Design review of an antibody Fv against a stress responsive alpha/beta barrel protein

The starting design was an antibody Fv that sat across a helix and the neighbouring loops and strand of a stress responsive alpha/beta barrel protein from Sphingobacteriaceae. All structures and outcomes here were computed, not measured in a laboratory.

Target: MNKELLHSVLFWLDPALPAEEVENFKGFFEELEKIPTVKKLQFGRAASTGERAVVDNSFTYSMVATFASLEDHDSYQEDDLHHRAIEKYSKYWTKVVVHDMLVI

Starting design: VH: EVQLVQSGAEVKKPGDSLKISCKGSGYTSTAYYIGWVRQKPGKGLEWMGIIYLYDSDTRYSPSSLGQVSISVDKSISTAYLQWSSLKASDTAMYYCARIDLEAMLTSKPEDYIYWGQGTLVTVSS VL: QSVLTQPPSVSAAPGQKVTISCSGSNSNIGGAYVSWYQQLPETAPKLLIYEDNKRASGIPDRFSGSKSGTSATLGITGLQTGDEADYYCGTIPGAERPGVFGTGTKVTVL

Predicted complex (target, then binder):
Amino acid sequence: MNKELLHSVLFWLDPALPAEEVENFKGFFEELEKIPTVKKLQFGRAASTGERAVVDNSFTYSMVATFASLEDHDSYQEDDLHHRAIEKYSKYWTKVVVHDMLVI
Amino acid sequence: EVQLVQSGAEVKKPGDSLKISCKGSGYTSTAYYIGWVRQKPGKGLEWMGIIYLYDSDTRYSPSSLGQVSISVDKSISTAYLQWSSLKASDTAMYYCARIDLEAMLTSKPEDYIYWGQGTLVTVSS
Amino acid sequence: QSVLTQPPSVSAAPGQKVTISCSGSNSNIGGAYVSWYQQLPETAPKLLIYEDNKRASGIPDRFSGSKSGTSATLGITGLQTGDEADYYCGTIPGAERPGVFGTGTKVTVL
């Protein structure tokens, strides 16, 4: 039985971007949702959960995508839609952090 | 493998126009910037401006704005730096650099900042 | 105009360690990744360190980078005569912000 994979990504955008362009960036995630192997995709802004030493709320957007398997994740990475979305939106980010989790 | 090959050295007079080039090799995504960096004789490095290949979005440093033009021909993966009227103070080494934004996301082991070999521009009366 | 401040020069004997500071502000180093470049005489800059502390391909582990607040540091251990060069810190440009280089540091091997 294949284990699900959660692909978690934090994006820092250029801090000088106008608010309208920061909002426009959500179109990146809307394109990624169209990729056939994406089982579920959620995205959003950093929450105001309070300042604690273990909390990094400095990111602009967070995304979590669920895949049915590692194979489906790898297929997503190679999908033409994935590459085209990156070409359109990558100029906005200045830092990216990825955490991949196998669900147990 | 990414390589940046710049056009050859130029000897010009004040008032001349000039266009120098920076050609990337191979099939590549357009998810990258090409930036131009100036190094005047005996001085440090200075960003002049950048162009994003996908949409040709261009940004200039304050010292370069209105002084040069940056452009790209995506069909041949080539960026350009162009003067309409050179000054003696434009004498410098000019480097291009490529910043690969897709590599930031895809966790590739490759470096995402690459440099061209430089183009020496000499402007003398 | 925004600039990153580096010492003009440092020197040490072969086998010793040098460190190079890079001082900036919250608007440049504090908000962006720092890269380090080596420029040998008459050559293009070569990437040494990216994302504050990651070594570029083919760079030996005697080169190291760190960042704390608005300051970054390049360390070179086991200094060799081939390390005699100019070293620059810098930030890469973004869509809405210009990149910045440091003032440069000449390393001399005694």
């Amino acid at each position: 039985m294949n284990k699900e994979l959660l692909h978690s990504v934090l994006f820092w955008l250029d801090p000088a971007l106008p608010a309208e362009e920061v909002e426009n960036f959500k179109g990146f995630f809307e394109e990624l949702e169209k990729i056939p192997t994406v089982k579920k995709l959620q995205f959003g802004r950093a929450a105001s959960t309070g300042e604690r030493a273990v909390v990094d709320n400095s990111f602009t957007y967070s995304m979590v995508a669920t895949f049915a398997s590692l194979e489906d994740h790898d297929s997503y990475q190679e999908d033409d839609l994935h590459h085209r979305a990156i070409e359109k939106y990558s100029k906005y980010w200045t830092k990216v952090v990825v955490h991949d989790m196998l669900v147990i | 493998e990414v390589q940046l090959v710049q056009s050859g050295a130029e000897v010009k007079k004040p008032g001349d126009s000039l266009k120098i080039s920076c050609k990337g090799s191979g099939y590549t995504s357009t998810a990258y910037y090409i930036g131009w960096v100036r190094q005047k004789p005996g001085k440090g490095l200075e960003w002049m401006g950048i162009i994003y290949l996908y949409d040709s979005d261009t940004r200039y440093s304050p010292s370069s704005l209105g002084q040069v033009s940056i452009s790209v021909d995506k069909s041949i993966s080539t960026a350009y730096l162009q003067w309409s009227s050179l000054k003696a103070s434009d004498t410098a080494m000019y480097y291009c650099a490529r910043i690969d934004l897709e590599a930031m996301l895809t966790s590739k082991p490759e470096d995402y900042i690459y440099w061209g070999q430089g183009t020496l521009v000499t402007v003398s009366s | 105009q925004s600039v990153l401040t580096q010492p003009p020069s440092v020197s040490a004997a072969p086998g010793q360690k040098v460190t190079i500071s890079c001082s900036g502000s919250n608007s440049n180093i504090g908000g962006a990744y720092v890269s380090w470049y080596q420029q040998l005489p008459e050559t293009a800059p070569k990437l040494l360190i990216y994302e504050d502390n990651k070594r570029a391909s083919g760079i030996p582990d005697r080169f190291s980078g760190s960042k704390s607040g608005t300051s970054a540091t390049l360390g070179i251990t086991g200094l060799q005569t081939g390390d005699e060069a100019d070293y620059y810190c810098g930030t890469i440009p973004g869509a809405e912000r210009p990149g910045v280089f440091g003032t440069g540091t000449k390393v001399t091997v005694l």

Binder residues are marked HC (heavy chain) or LC (light chain) and numbered sequentially along each chain; unmarked residues are the target's.

The heavy chain surrounded K91 on the helix: HC Y33 and HC Y52 lay against it, while HC D55 and HC D57 formed salt bridges to it. HC T30, HC A31 and HC Y54 met nearby E87. CDR-H3 reached I86 and W93, and CDR-L3 rested on the loop around D14.

1. With HC A31→I and HC L101→N, predicted association was strongly disfavored relative to the parent sequence, the best design so far. The alanine had fitted against I86 and E87, and the leucine against S90 and K91, its backbone hydrogen-bonded to W93. The variant could not be placed reliably. Crowding by isoleucine or the polarity of asparagine may have been responsible.

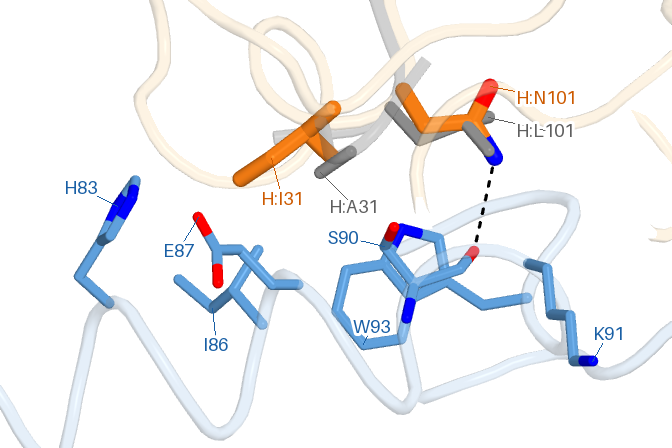
HC A31→I and HC L101→N near I86, E87, K91 and W93, with old side chains gray, new ones orange and target residues blue. The close-ups each come from a single predicted structure, whose polar contacts are dashed; the description keeps to bonds found in a majority of the models.

2. On this prediction, HC S29→L with HC Y33→T weakened binding. The serine had only grazed E87, but the tyrosine had packed against K91 and hydrogen-bonded to its backbone. Neither replacement kept a steady contact, and HC Y52 lost both its hydrogen bonds. New contacts elsewhere, including LC A95 with K91, apparently did not compensate.

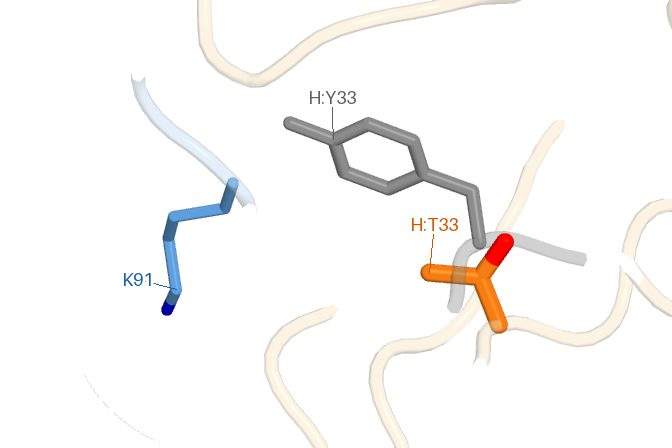
HC Y33→T beside target K91.

3. Judged against the parent sequence, the variant with HC Y52→W and HC Y54→Q had a looser modelled hold. Tryptophan still lay against K91 but, lacking the hydroxyl, made neither hydrogen bond to S90 or the E87 backbone. Glutamine only brushed E87, where a ring had covered E87 and K88. Either loss could have mattered.

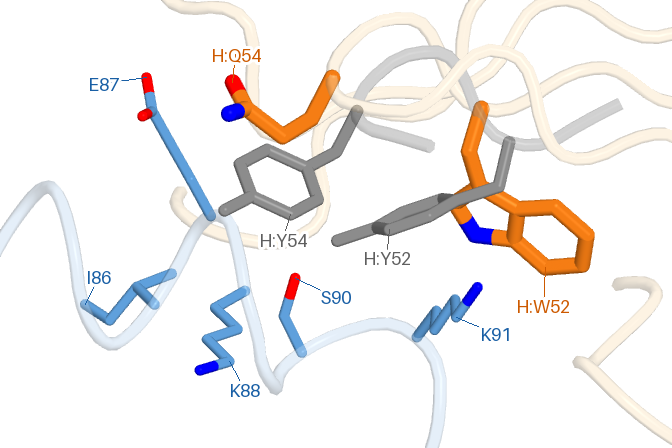
HC Y52→W and HC Y54→Q with target E87, K88, S90 and K91.

4. For HC S29→N with LC G94→L, predicted affinity was diminished. Both positions made only glancing contact before and after. Elsewhere, HC Y33 lost its contacts with K91, and HC L101 its backbone bond to W93. Replacing a flexible glycine may have shifted the fit, though that mutation was not tested alone.

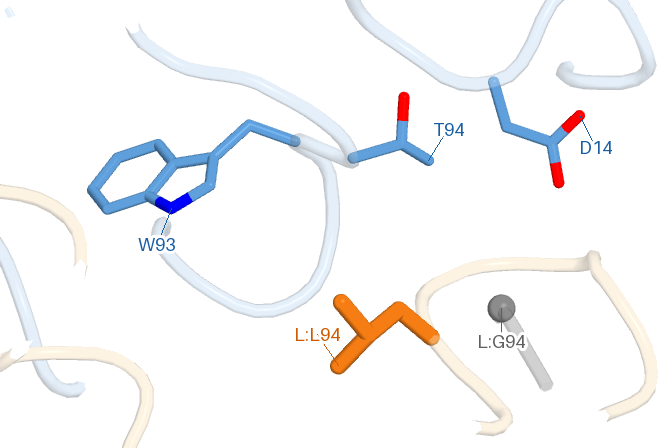
LC G94→L near target D14, W93 and T94.

5. For the binder carrying HC L101→P, LC Y33→F and LC E96→M, computed association was heavily disfavored. No dependable binding geometry emerged. Proline restricts the backbone and has no amide hydrogen, so it may have disrupted the bond to W93. The light-chain mutations also altered residues that had touched K95 and the D14 loop, leaving the cause unresolved.

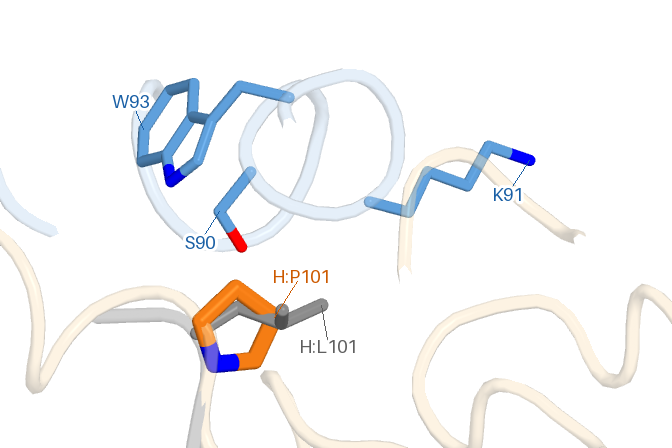
HC L101→P with target S90, K91 and W93.

6. HC L101→M was predicted to make binding stronger. Methionine kept the packing against S90 and K91 and the backbone bond to W93, and added packing against W93 itself. Its longer, unbranched side chain probably reached the tryptophan more easily. This variant became the parent sequence.

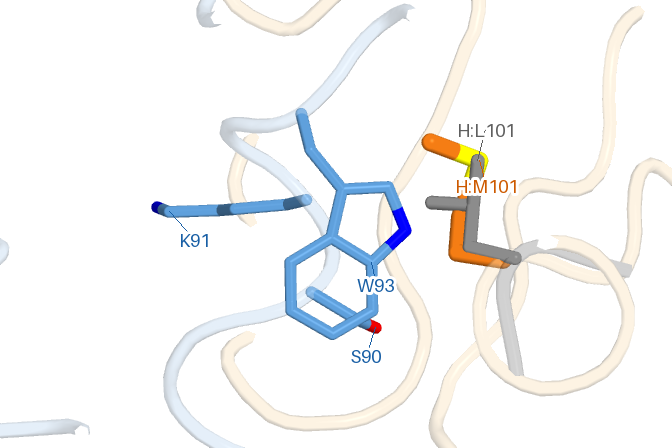
HC L101→M with target S90, K91 and W93.

7. Against the new parent sequence, HC Y54→K, LC G31→W and LC E96→D gave a far looser predicted hold. Lysine formed a salt bridge with E87 and tryptophan met P15. However, the shorter aspartate scarcely reached A16, L17 and P18, both CDR-L3 backbone bonds to D14 disappeared, and HC E102 lost its hydrogen bond to H83. These losses seemed to outweigh the gains.

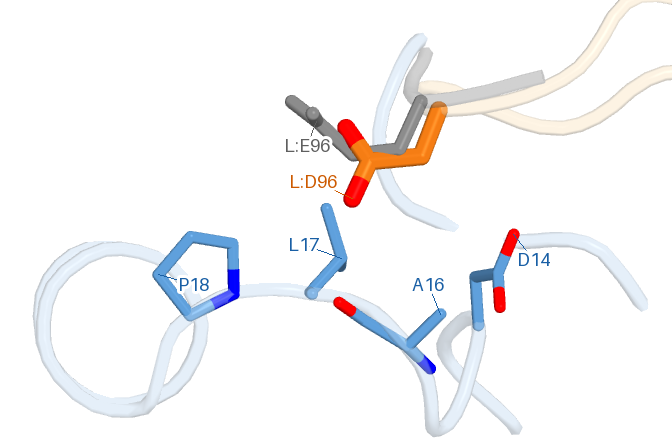
LC E96→D beside target D14, A16, L17 and P18.

8. With HC D55→E and HC M101→W, modelled affinity was greatly diminished. Both original residues had contacted K91, one through charge and one through packing, and the variant found no convincing position on the target. Two larger side chains may have overcrowded the space around that lysine.

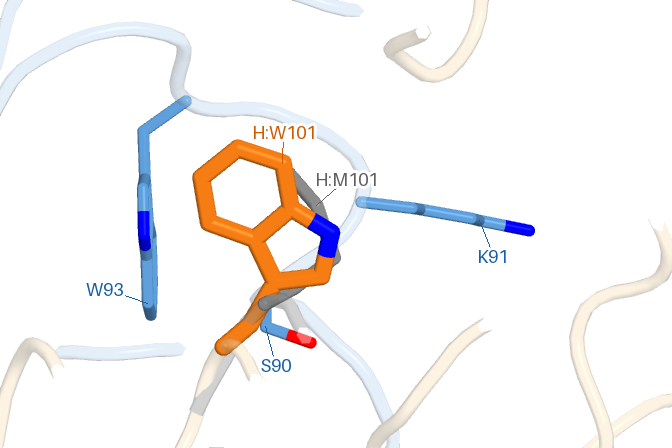
HC M101→W near target S90, K91 and W93.

9. For the binder carrying LC E96→Y, predicted association was on par with the parent sequence. Tyrosine preserved the backbone bond to D14 and the packing against L17 and P18, trading A16 for E21. The negative charge therefore appeared dispensable. The parent sequence stayed unchanged.

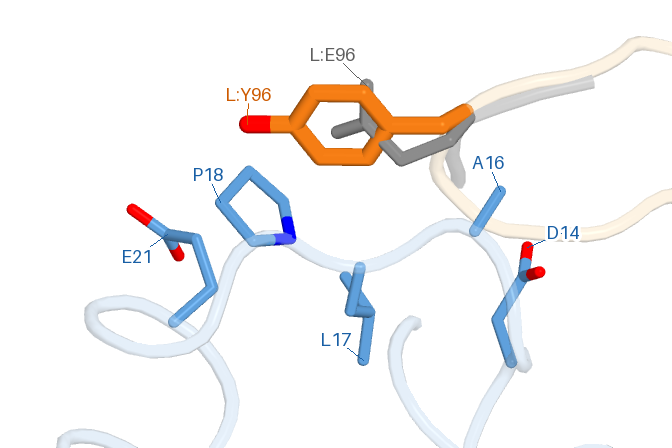
LC E96→Y with target D14, A16, L17, P18 and E21.

10. On this prediction, LC A95→G together with LC E96→Y strengthened binding. Both positions gave up their bonds to D14; glycine instead formed a backbone-to-backbone hydrogen bond with K91, while tyrosine rested on L17 and P18. HC Y52 gained packing against E87 and LC Y33 a bond to the V96 backbone, although HC E102 released H83. Since the tyrosine alone had been neutral, glycine probably made the difference in this pairing, perhaps through its flexibility. Both mutations were carried forward.

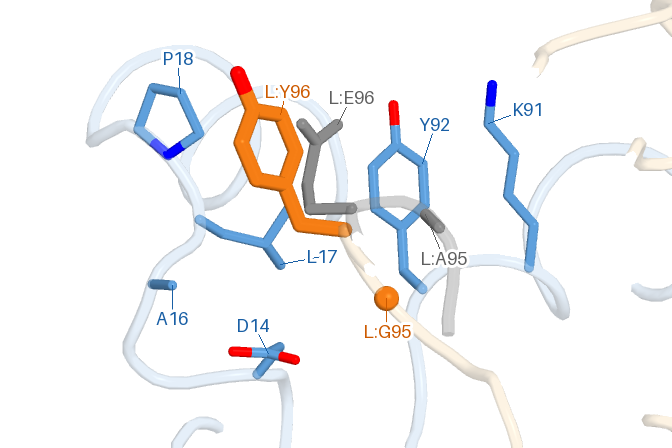
LC A95→G and LC E96→Y near target D14, L17, P18 and K91.

11. Compared with that parent sequence, the variant with HC Y33→I, LC G95→V and LC Y96→F had a much looser computed hold. Isoleucine made no lasting contact, and valine touched K91 without bonding to it, so two hydrogen bonds to the K91 backbone were gone. Phenylalanine lay against D14, L17 and K91, but heavy-chain packing against I86, E87 and W93 was reduced. Nonpolar contact seemed a poor substitute for those bonds.

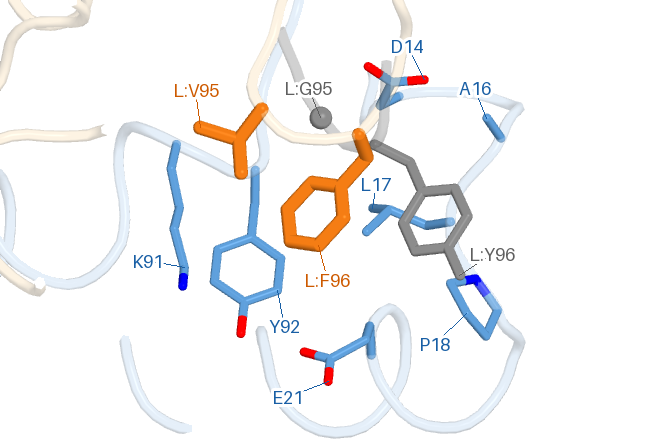
LC G95→V and LC Y96→F near target D14, L17, P18 and K91.

12. For HC Y33→R with HC Y52→G, predicted affinity fell sharply. Arginine only skimmed K91 and glycine had no stable contact, removing both rings from around the lysine. Backbone bonds from HC T30 to E87 and HC M101 to W93 also went, though HC E102 regained H83. Charge repulsion between arginine and K91 may have added to the cost.

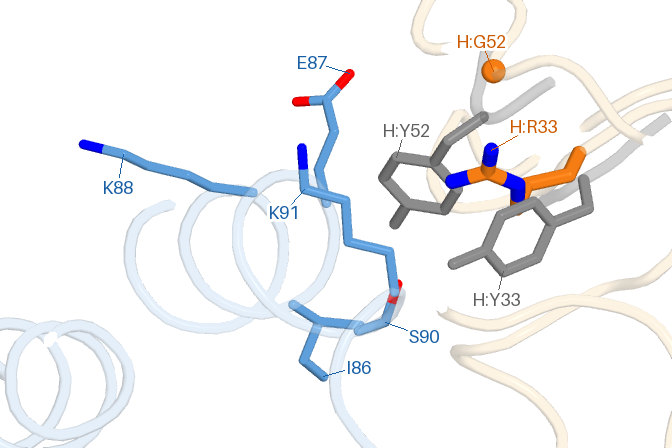
HC Y33→R and HC Y52→G with target E87, S90 and K91.

13. With HC E102→D, HC P109→K and LC I92→R, modelled association was favored over the parent sequence. Aspartate made less contact with I86 than glutamate had, and the other two positions had no steady target contact before or after. HC M104 gained packing against V96, while LC Y33 lost its bond there. These contacts did not readily explain the improvement. All three mutations were kept.

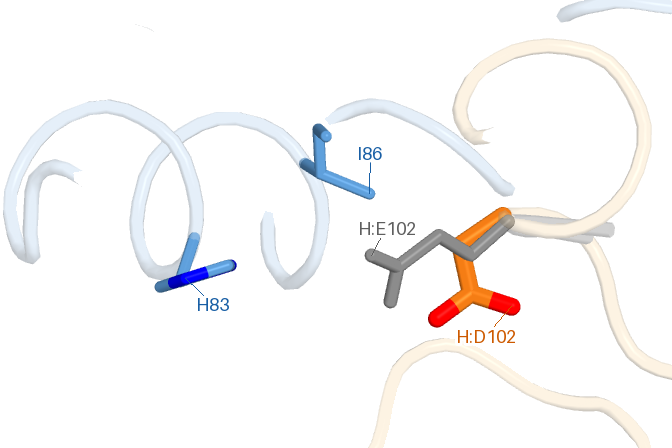
HC E102→D near target H83 and I86.

14. HC D102→E with HC M104→F was predicted to leave binding about the same. Glutamate restored packing against I86, phenylalanine added W93 to the contacts with T94, K95 and V96, and HC L105 reached V96. The extra contact brought no evident benefit, and neither mutation was adopted.

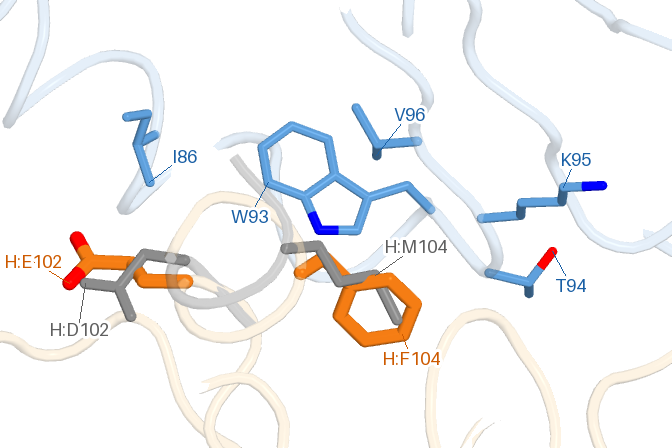
HC D102→E and HC M104→F with target I86, W93, T94, K95 and V96.

15. Judged against the parent sequence, the HC Y54→P variant's predicted hold was far looser. Proline still touched E87 but no longer K88. HC T30 lost its backbone bond to E87, HC A31 its packing there, and HC M101 its packing against W93. Losing the aromatic ring while constraining the CDR-H2 backbone probably disturbed the neighbouring loops.

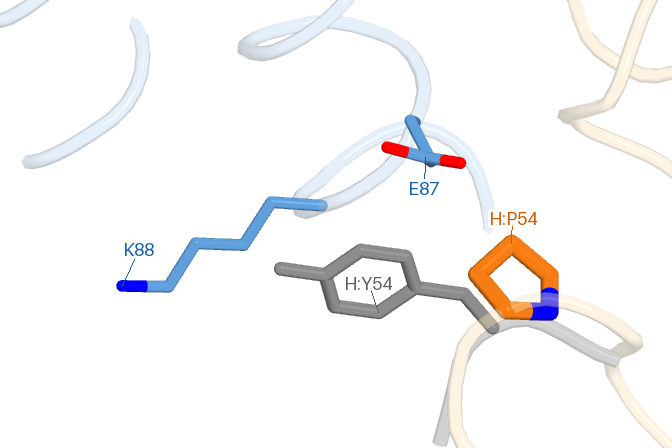
HC Y54→P beside target E87 and K88.

The best design was variant 13, which carried HC L101→M, HC E102→D, HC P109→K, LC I92→R, LC A95→G and LC E96→Y. It was predicted to bind far better than the starting design, and its interface was modelled with confidence.

Final design: VH: EVQLVQSGAEVKKPGDSLKISCKGSGYTSTAYYIGWVRQKPGKGLEWMGIIYLYDSDTRYSPSSLGQVSISVDKSISTAYLQWSSLKASDTAMYYCARIDMDAMLTSKKEDYIYWGQGTLVTVSS VL: QSVLTQPPSVSAAPGQKVTISCSGSNSNIGGAYVSWYQQLPETAPKLLIYEDNKRASGIPDRFSGSKSGTSATLGITGLQTGDEADYYCGTRPGGYRPGVFGTGTKVTVL

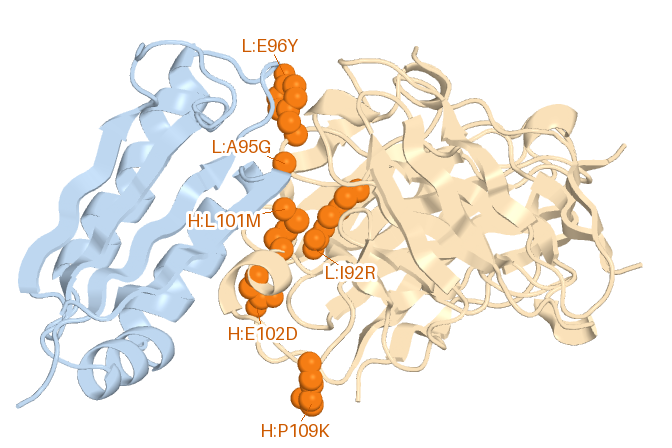
The final complex, with the target pale blue, the binder pale orange and side chains that differ from the start as orange spheres.

The predictions favored a binder that enclosed K91, with tyrosines at HC 33 and HC 52 for packing and hydrogen bonds, aspartates at HC 55 and HC 57 to meet its charge, and glycine at LC 95 to bond to its backbone. Around E87, the best design retained HC T30, the small HC A31 and the aromatic HC Y54.

Near W93, they favored a flexible hydrophobic side chain at HC 101, where methionine gave the only gain from a single mutation. HC M104 and HC L105 extended that nonpolar contact. LC 96 accepted glutamate or tyrosine, both long enough to reach L17 and P18, and LC R97 formed a salt bridge with D14 in the final design.

The predictions disfavored every variant that replaced HC Y33, HC Y52 or HC Y54, although only proline at HC 54 was tested alone. Asparagine, proline or tryptophan at HC 101, larger residues in place of the glycines at LC 94 and LC 95, and aspartate at LC 96 also looked worth avoiding, with the caution that each came alongside other mutations.